# Redesigning a minibinder against a nucleoside triphosphate pyrophosphohydrolase

A lone tryptophan, with phenylalanines for company, marked the binding site on this target, a nucleoside triphosphate pyrophosphohydrolase from a Gammaproteobacteria bacterium. The rest of the site was mostly helical, with aliphatic side chains set among charged ones.

Target: MKTNDQEHIDSELGDLLFAVANLSRFRKRESAELLLARATKKFKRRFAFIEKKLAEQNRVPEKCTLEELDALWNEAKKQESHSK

Starting binder: SERAELLLLFISFAIEFARYLESRGGDGDDDDIEDLLEFVASVLLFANGDASLRRQRIWFRMAGRRIASRHPDASDVVKRGDEYIEELDRLLS

The predicted pose of the binder on its target:
């Protein structure tokens, strides 16, 4: 893959962002940029939680089943709802 | 390159899921849209070099599993998710 790979990737990213913008109209009419910024923050936080939990057990995500990773993701989600 | 091929697969999967949700006429719930946005965020972080191939492989596999569990009647998306996981395993082996 060469220079056309980057142009192809840019085109596909544009299509993806367009699809996200279409769907964002269902999320309280917020802009796609704002929704993506929030999702990025959530993703980083939740993945860091998973990595920390596993590291405490001397484990890595790559050695876990997808079922276990999904359960840890949901656990991270629940911890975020425990606000003060 | 392997990185470019993986990125295109991740993008293609996300587009297919987004179009599936769109085809339901906005019937996708907040959890479906949230999963899409989280997966797109992981793709953008990978595109920017912020995530390793190892991390992206994990999230791609999780996304496919979550879609398959919530949308068993979305046969094209489920089949594509399985194919993406197999392709990812082949490319990273």
């Amino acid at each position: 893959m060469k220079t056309n790979d980057q142009e192809h990737i840019d085109s596909e990213l544009g299509d993806l962002l367009f699809a996200v913008a279409n769907l964002s109209r269902f999320r309280k009419r917020e802009s796609a940029e704002l929704l993506l910024a929030r999702a990025t923050k959530k993703f980083k936080r939740r993945f860091a939680f998973i990595e920390k939990k596993l590291a405490e057990q001397n484990r890595v995500p790559e050695k876990c089943t997808l079922e276990e990773l999904d359960a840890l993701w949901n656990e991270a989600k629940k911890q975020e709802s425990h606000s003060k | 390159s392997e990185r470019a091929e993986l990125l295109l697969l991740f993008i293609s999967f996300a587009i297919e899921f987004a179009r599936y949700l769109e085809s339901r006429g906005g019937d996708g719930d907040d959890d479906d849209i949230e999963d899409l946005l989280e997966f797109v965020a992981s793709v953008l972080l990978f595109a920017n070099g912020d995530a390793s191939l190892r991390r992206q492989r994990i999230w791609f596999r999780m996304a496919g599993r979550r879609i398959a569990s919530r949308h068993p009647d979305a046969s094209d998306v489920v089949k594509r998710g399985d194919e993406y996981i197999e392709e990812l395993d082949r490319l990273l082996s």

The binder's first helix lay along target I9, E12 and L16, its second crossed target L36 and F43, and its third reached target E62, L69 and W73. Every structure and binding effect described here was predicted by computation, and none was measured. A script chose the changes, applying each set to the best design so far, called the parent.

## Trial 1: I15Q/E22L/R54K

I15Q/E22L/R54K was predicted to be tolerated, without displacing the parent. Binder Q15 kept contact with target L16 and hydrogen-bonded to target E12. Binder L22 exchanged a hydrogen bond to target N22 for contact with L23, and K54 lost the salt bridge to target E62. Gains and losses may have cancelled.

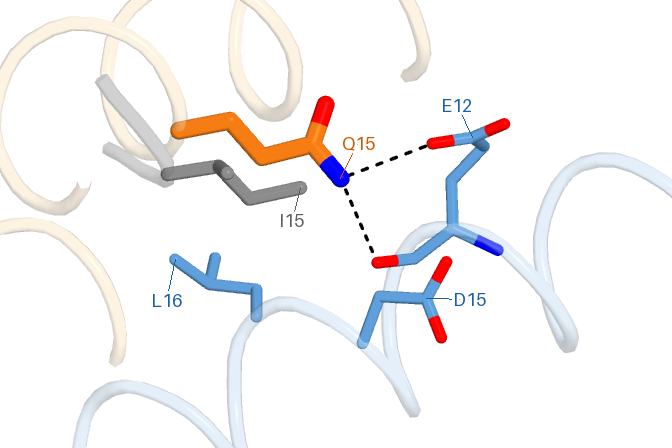
I15Q beside target E12, D15 and L16, with the old side chain gray, the new one orange and target residues blue. Throughout, dashed lines are the polar contacts of just the one model drawn; only those that persist from model to model count as bonds in the text.

## Trial 2: R54E/M62Y

R54E/M62Y ranked higher and became the parent. In helix 3, methionine had touched target L69 and W73; tyrosine kept L69 and added a hydrogen bond to target D70. Binder E54 replaced a salt bridge to target E62 with a close approach of like charges. That looked unfavorable, so the tyrosine probably supplied the gain, though it was not tested alone.

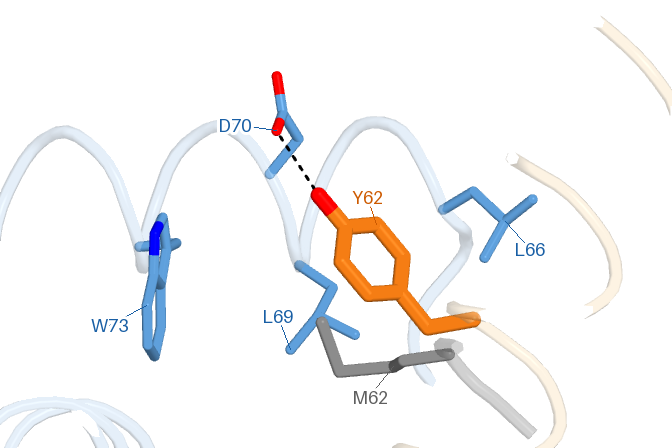
M62Y with target L66, L69, D70 and W73.

## Trial 3: E22R/G26L

With E22R/G26L, predicted affinity fell. Arginine only grazed target N22 and L23, as glutamate had. The loop leucine settled against target F26, but binder L21 lost target L23. Removing a flexible glycine may have strained the loop.

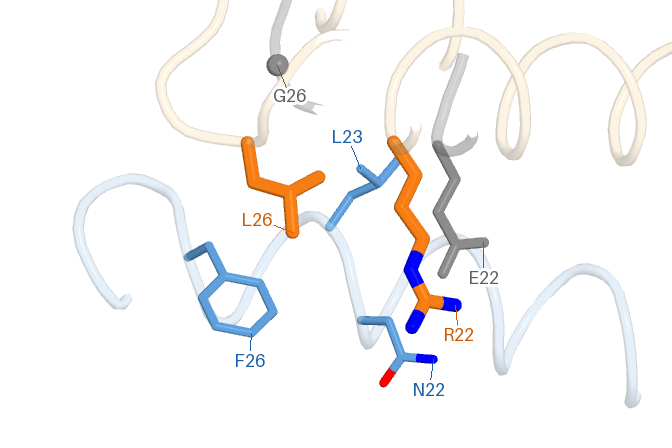
E22R/G26L with target N22, L23 and F26.

## Trial 4: L37V/L45A

L37V/L45A was expected to give a weaker binder. Both changes shortened helix 2 side chains. Valine retained target L35 and L36 and added A39, whereas alanine gave up the leucine's hold on target T40, F43 and K44, merely brushing F43. That lost packing seemed the likelier cost.

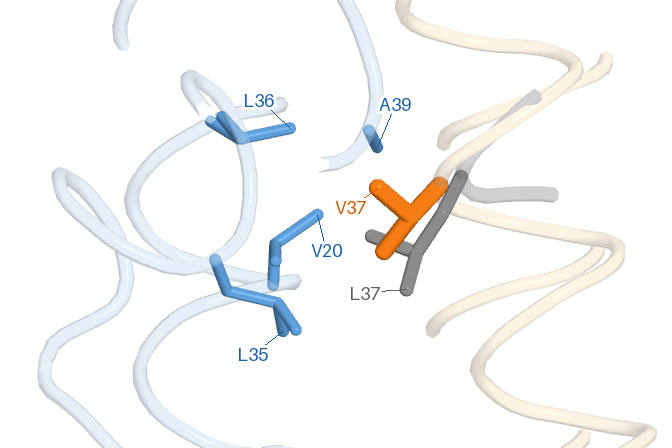
L37V with target V20, L35, L36 and A39.

## Trial 5: I58Q

I58Q left predicted affinity about level and was not kept. Isoleucine had rested against target P61 and E62; glutamine met target F47 and P61. This helix 3 position evidently could accommodate a polar side chain.

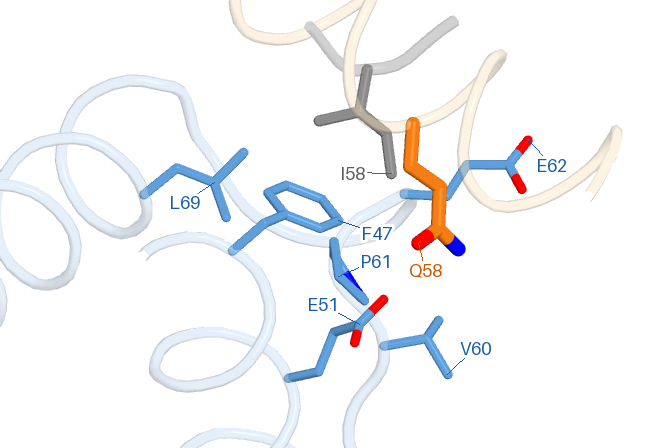
I58Q with target F47, E51, P61 and E62.

## Trial 6: R57M

R57M ranked alongside the parent, which stayed in place. Neither side chain made a persistent target contact from this part of helix 3, which probably explained the indifference, although binder I33 did lose target L23.

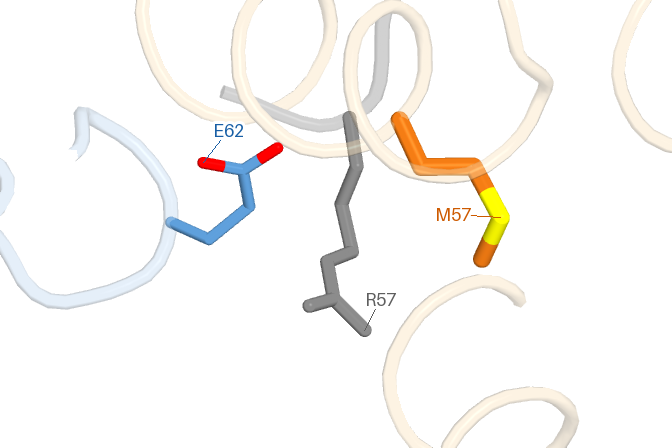
R57M with target E62.

## Trial 7: A14R

A14R was predicted to be damaging. Both residues touched target L16 from helix 1, while elsewhere binder W59 lost target W73. As the only change, the arginine was responsible, perhaps because a bulky, charged group sat poorly against a leucine where a methyl had sufficed.

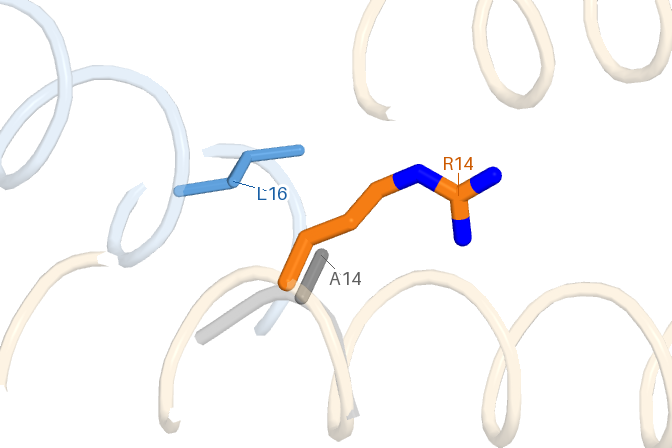
A14R with target L16.

## Trial 8: I15M/W59Y

By the model, I15M/W59Y was about as likely to bind as the parent, and it was set aside. Methionine kept target L16 while trading D15 for A19. Tyrosine retained target F43 and W73 but lost F47, which binder I58 picked up. A smaller aromatic ring appeared adequate here.

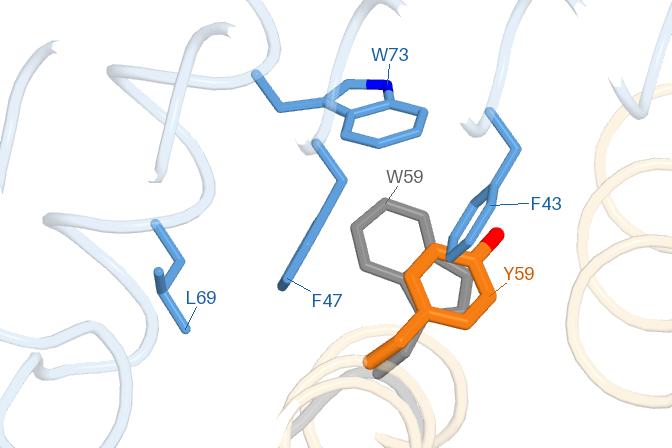
W59Y with target F43, F47, L69 and W73.

## Trial 9: A47R/A63L

Predicted affinity rose with A47R/A63L, and both changes were carried forward. Neither alanine had engaged the target consistently. From helix 2, arginine now formed a salt bridge with target D10 and lay against L13; from helix 3, leucine reached target F43. Either or both could have helped by extending the interface.

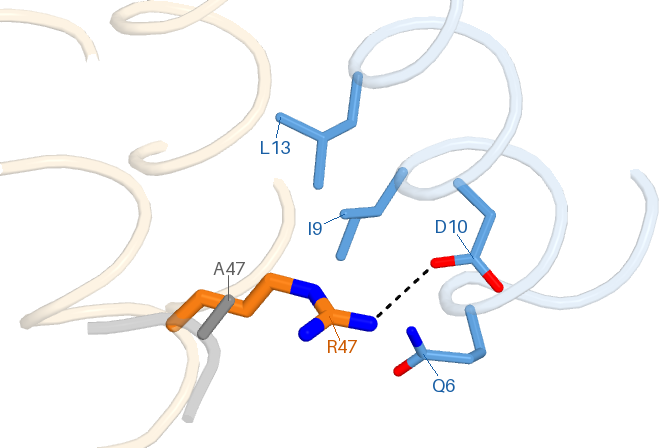
A47R with target Q6, I9, D10 and L13.

## Trial 10: I33F/R55T

I33F/R55T was tolerated in the prediction, leaving the parent unchanged. Phenylalanine spread beyond target R27 to L23, S24 and L35. Threonine surrendered salt bridges to target E51 and E62, instead hydrogen-bonding to E62 and touching F47. Broader packing may have offset the lost charge pairs.

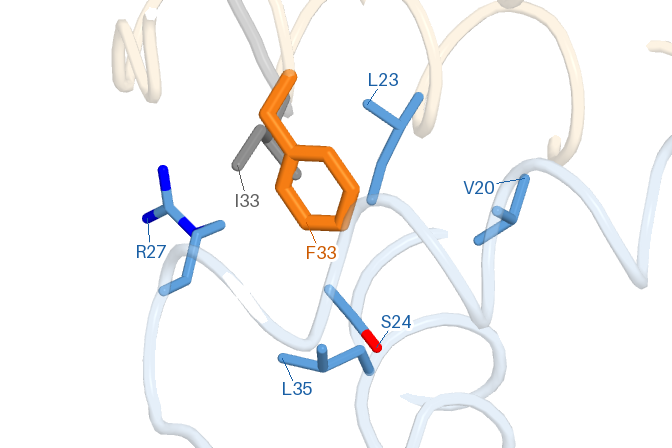
I33F with target L23, S24, R27 and L35.

## Trial 11: A14R/V40I/E54K

A14R/V40I/E54K ranked lower. Binder R14 still met target L16, K54 still met target E62, and I40 added target L17 to L16 and L36. Binder I11, however, lost target L16. Since A14R had been unfavorable alone, it was the natural suspect, leaving the other changes unresolved.

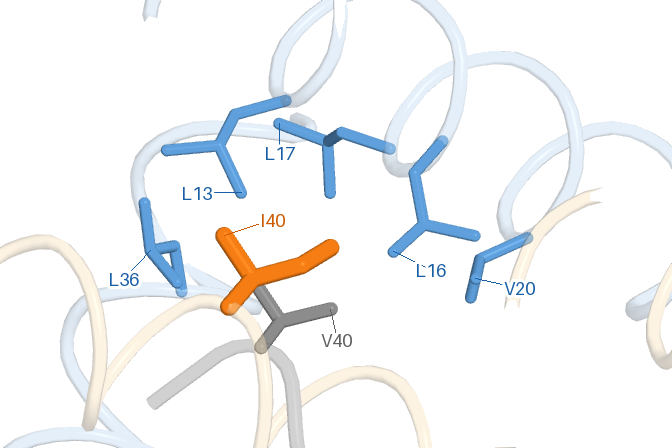
V40I with target L16, L17, V20 and L36.

## Trial 12: I58L/R65M

Predicted affinity fell sharply with I58L/R65M. In the parent, I58 had contacted target P61, E62, L66 and L69, and R65 had leaned on target L66. The variant could not be placed reliably on the target, so there were no new contacts to explain the fall or apportion blame.

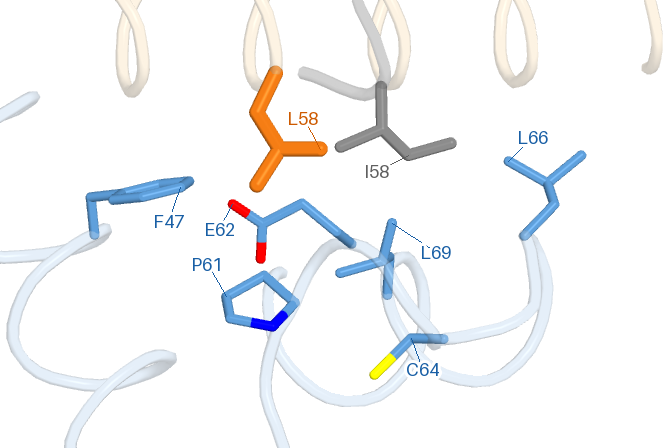
I58L with target P61, E62, L66 and L69.

## Trial 13: E38L/V43A

E38L/V43A made binding less likely, by the model. In helix 2, leucine reached target F43 and W73 but sacrificed the salt bridge to target R46, and alanine lost the valine's faint touch on target L13. Binder E34 took over the pairing with target R46, so the contacts offered no clear explanation.

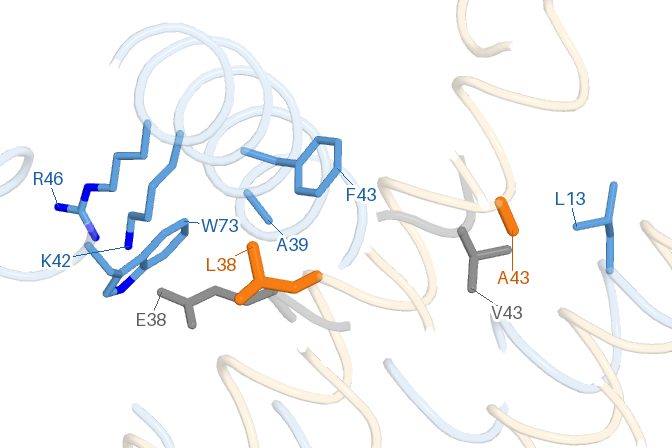
E38L/V43A with target L13, F43, R46 and W73.

## Trial 14: L36I/F46V/R55S

The L36I/F46V/R55S variant was expected to be a weaker binder. Isoleucine preserved contact with target V20, but valine no longer reached target F47. Serine touched that ring while forfeiting salt bridges to target E51 and E62. Those bridges had also vanished in trial 10 without a net penalty, so their loss was at most a partial explanation.

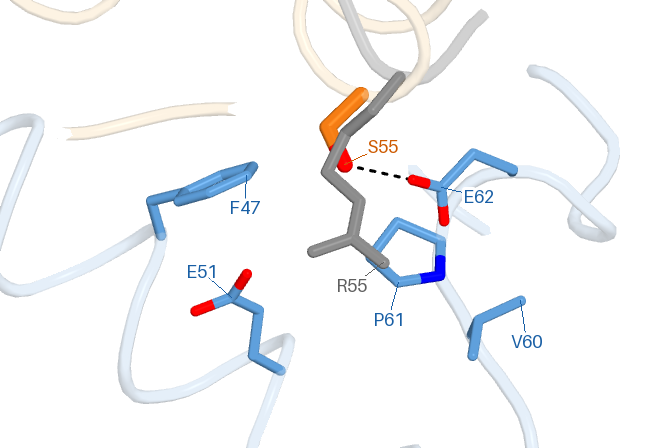
R55S with target F47, E51, P61 and E62.

## Trial 15: L8M/I15V/Y62F

L8M/I15V/Y62F ranked below the parent. Methionine preserved contacts with target H8, I9 and E12, while valine kept target L16 but lost D15. Phenylalanine still lay against target L69, D70 and W73, yet could not hydrogen-bond to D70. The missing hydroxyl was a plausible cause, though the helix 1 changes may have contributed.

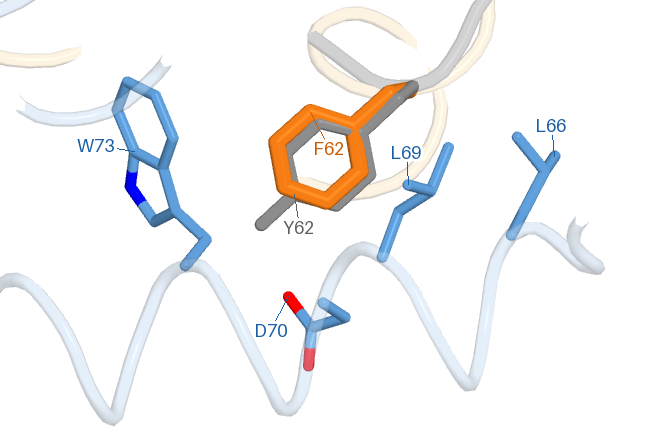
Y62F with target L66, L69, D70 and W73.

## Trial 16: G28I/I33L/I58R

G28I/I33L/I58R was predicted to be advantageous and became the parent. Isoleucine brought a previously unengaged loop position onto target L23, and leucine added target S24 to R27. Arginine lay along target F47, P61 and E62, forming salt bridges with E51 and E62. Glutamine had been neutral there, hinting that positive charge suited this acidic patch, but the other changes could share the credit.

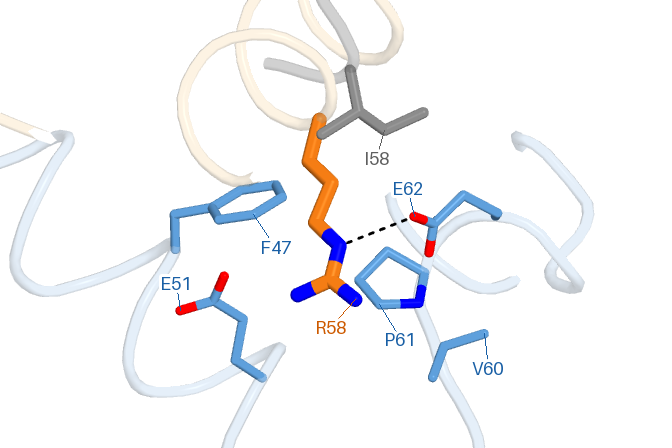
I58R with target F47, E51, P61 and E62, the old binder superimposed on the new pose.

## Trial 17: A41S/Y62L

A41S/Y62L was predicted to be severely damaging. Serine stayed against target T40 and added hydrogen bonds to it. Leucine touched target L69 and D70 but lost the tyrosine's contacts with F47, L66 and W73, along with its hydrogen bond to D70. Losing the ring probably mattered, although partly burying a serine hydroxyl could also have been costly.

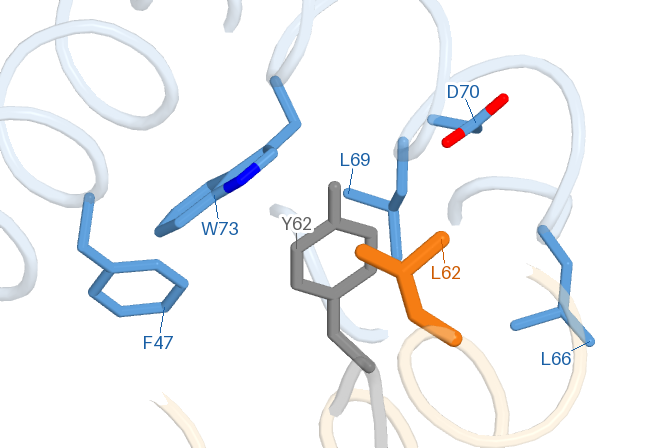
Y62L with target F47, L66, L69, D70 and W73.

## Trial 18: S42L

S42L was expected to make a stronger binder and was kept. Serine had scarcely reached target F43 from helix 2; leucine nestled against it, and neighboring binder A41 regained target A39. The gain belonged to this single change, most likely because a nonpolar side chain covered the aromatic ring better.

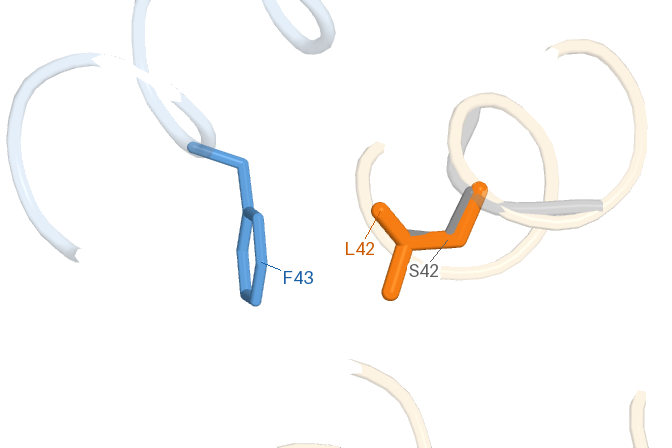
S42L with target F43.

## Trial 19: L33Q/V40L/Y62R

L33Q/V40L/Y62R ranked far lower. Glutamine hydrogen-bonded to target S24, and leucine added target L17 to the valine's contacts. Arginine formed a salt bridge with target D70 and retained L69 and W73, but lost F43, F47 and L66. A charge pair may have been a poor substitute for aromatic packing, though crowding at binder position 40 was also possible.

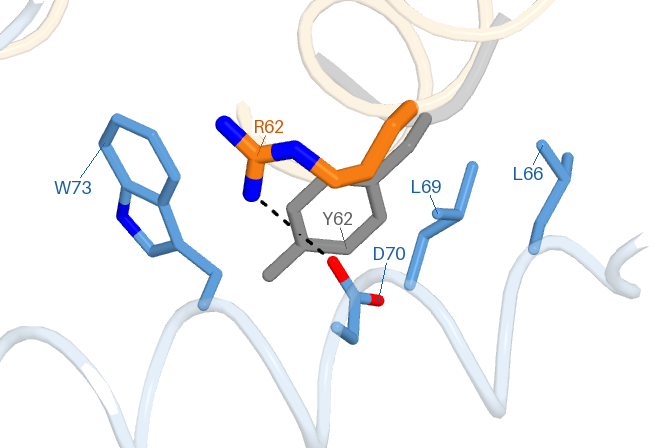
Y62R with target L66, L69, D70 and W73, the old binder superimposed on the new pose.

## The final design

The best design came from trial 18 and carried G28I/I33L/S42L/A47R/R54E/I58R/M62Y/A63L. It ranked far above the start, with a confidently predicted interface.

Final binder: SERAELLLLFISFAIEFARYLESRGGDIDDDDLEDLLEFVALVLLFRNGDASLERQRRWFRYLGRRIASRHPDASDVVKRGDEYIEELDRLLS

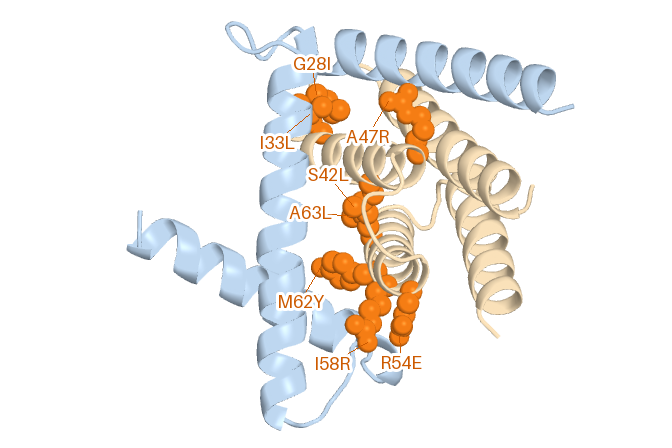
The final complex, with the target pale blue, the binder pale orange and side chains that differ from the start as orange spheres.

## What this target wants from a binder

The predictions favored a broad hydrophobic face with matched charges around it. Binder I11, A14, L37, V40 and L45 supplied aliphatic packing, while L42, W59 and L63 gathered around target F43. Leucine at 42 was the only improvement isolated by a single change. At binder position 62, tyrosine appeared best suited, combining a ring against target F43, F47, L69 and W73 with a hydrogen bond to D70. Every variant replacing it ranked lower, though each carried other changes.

The favored designs also placed arginine at binder position 58, facing target E51 and E62, and at 47, alongside target L13. Acidic binder D30 and E34 paired with target R27 and K42. There was latitude at binder positions 15 and 57, and apparently room for tyrosine at 59.

The predictions argued against arginine at binder position 14 and against the I58L/R65M pair. Less certainly, they disfavored trimming binder L45 or F46, enlarging V40, or replacing G26 or E38 with leucine. Added hydrogen bonds and salt bridges did not rescue predicted affinity in designs that gave up the aromatic ring at binder position 62.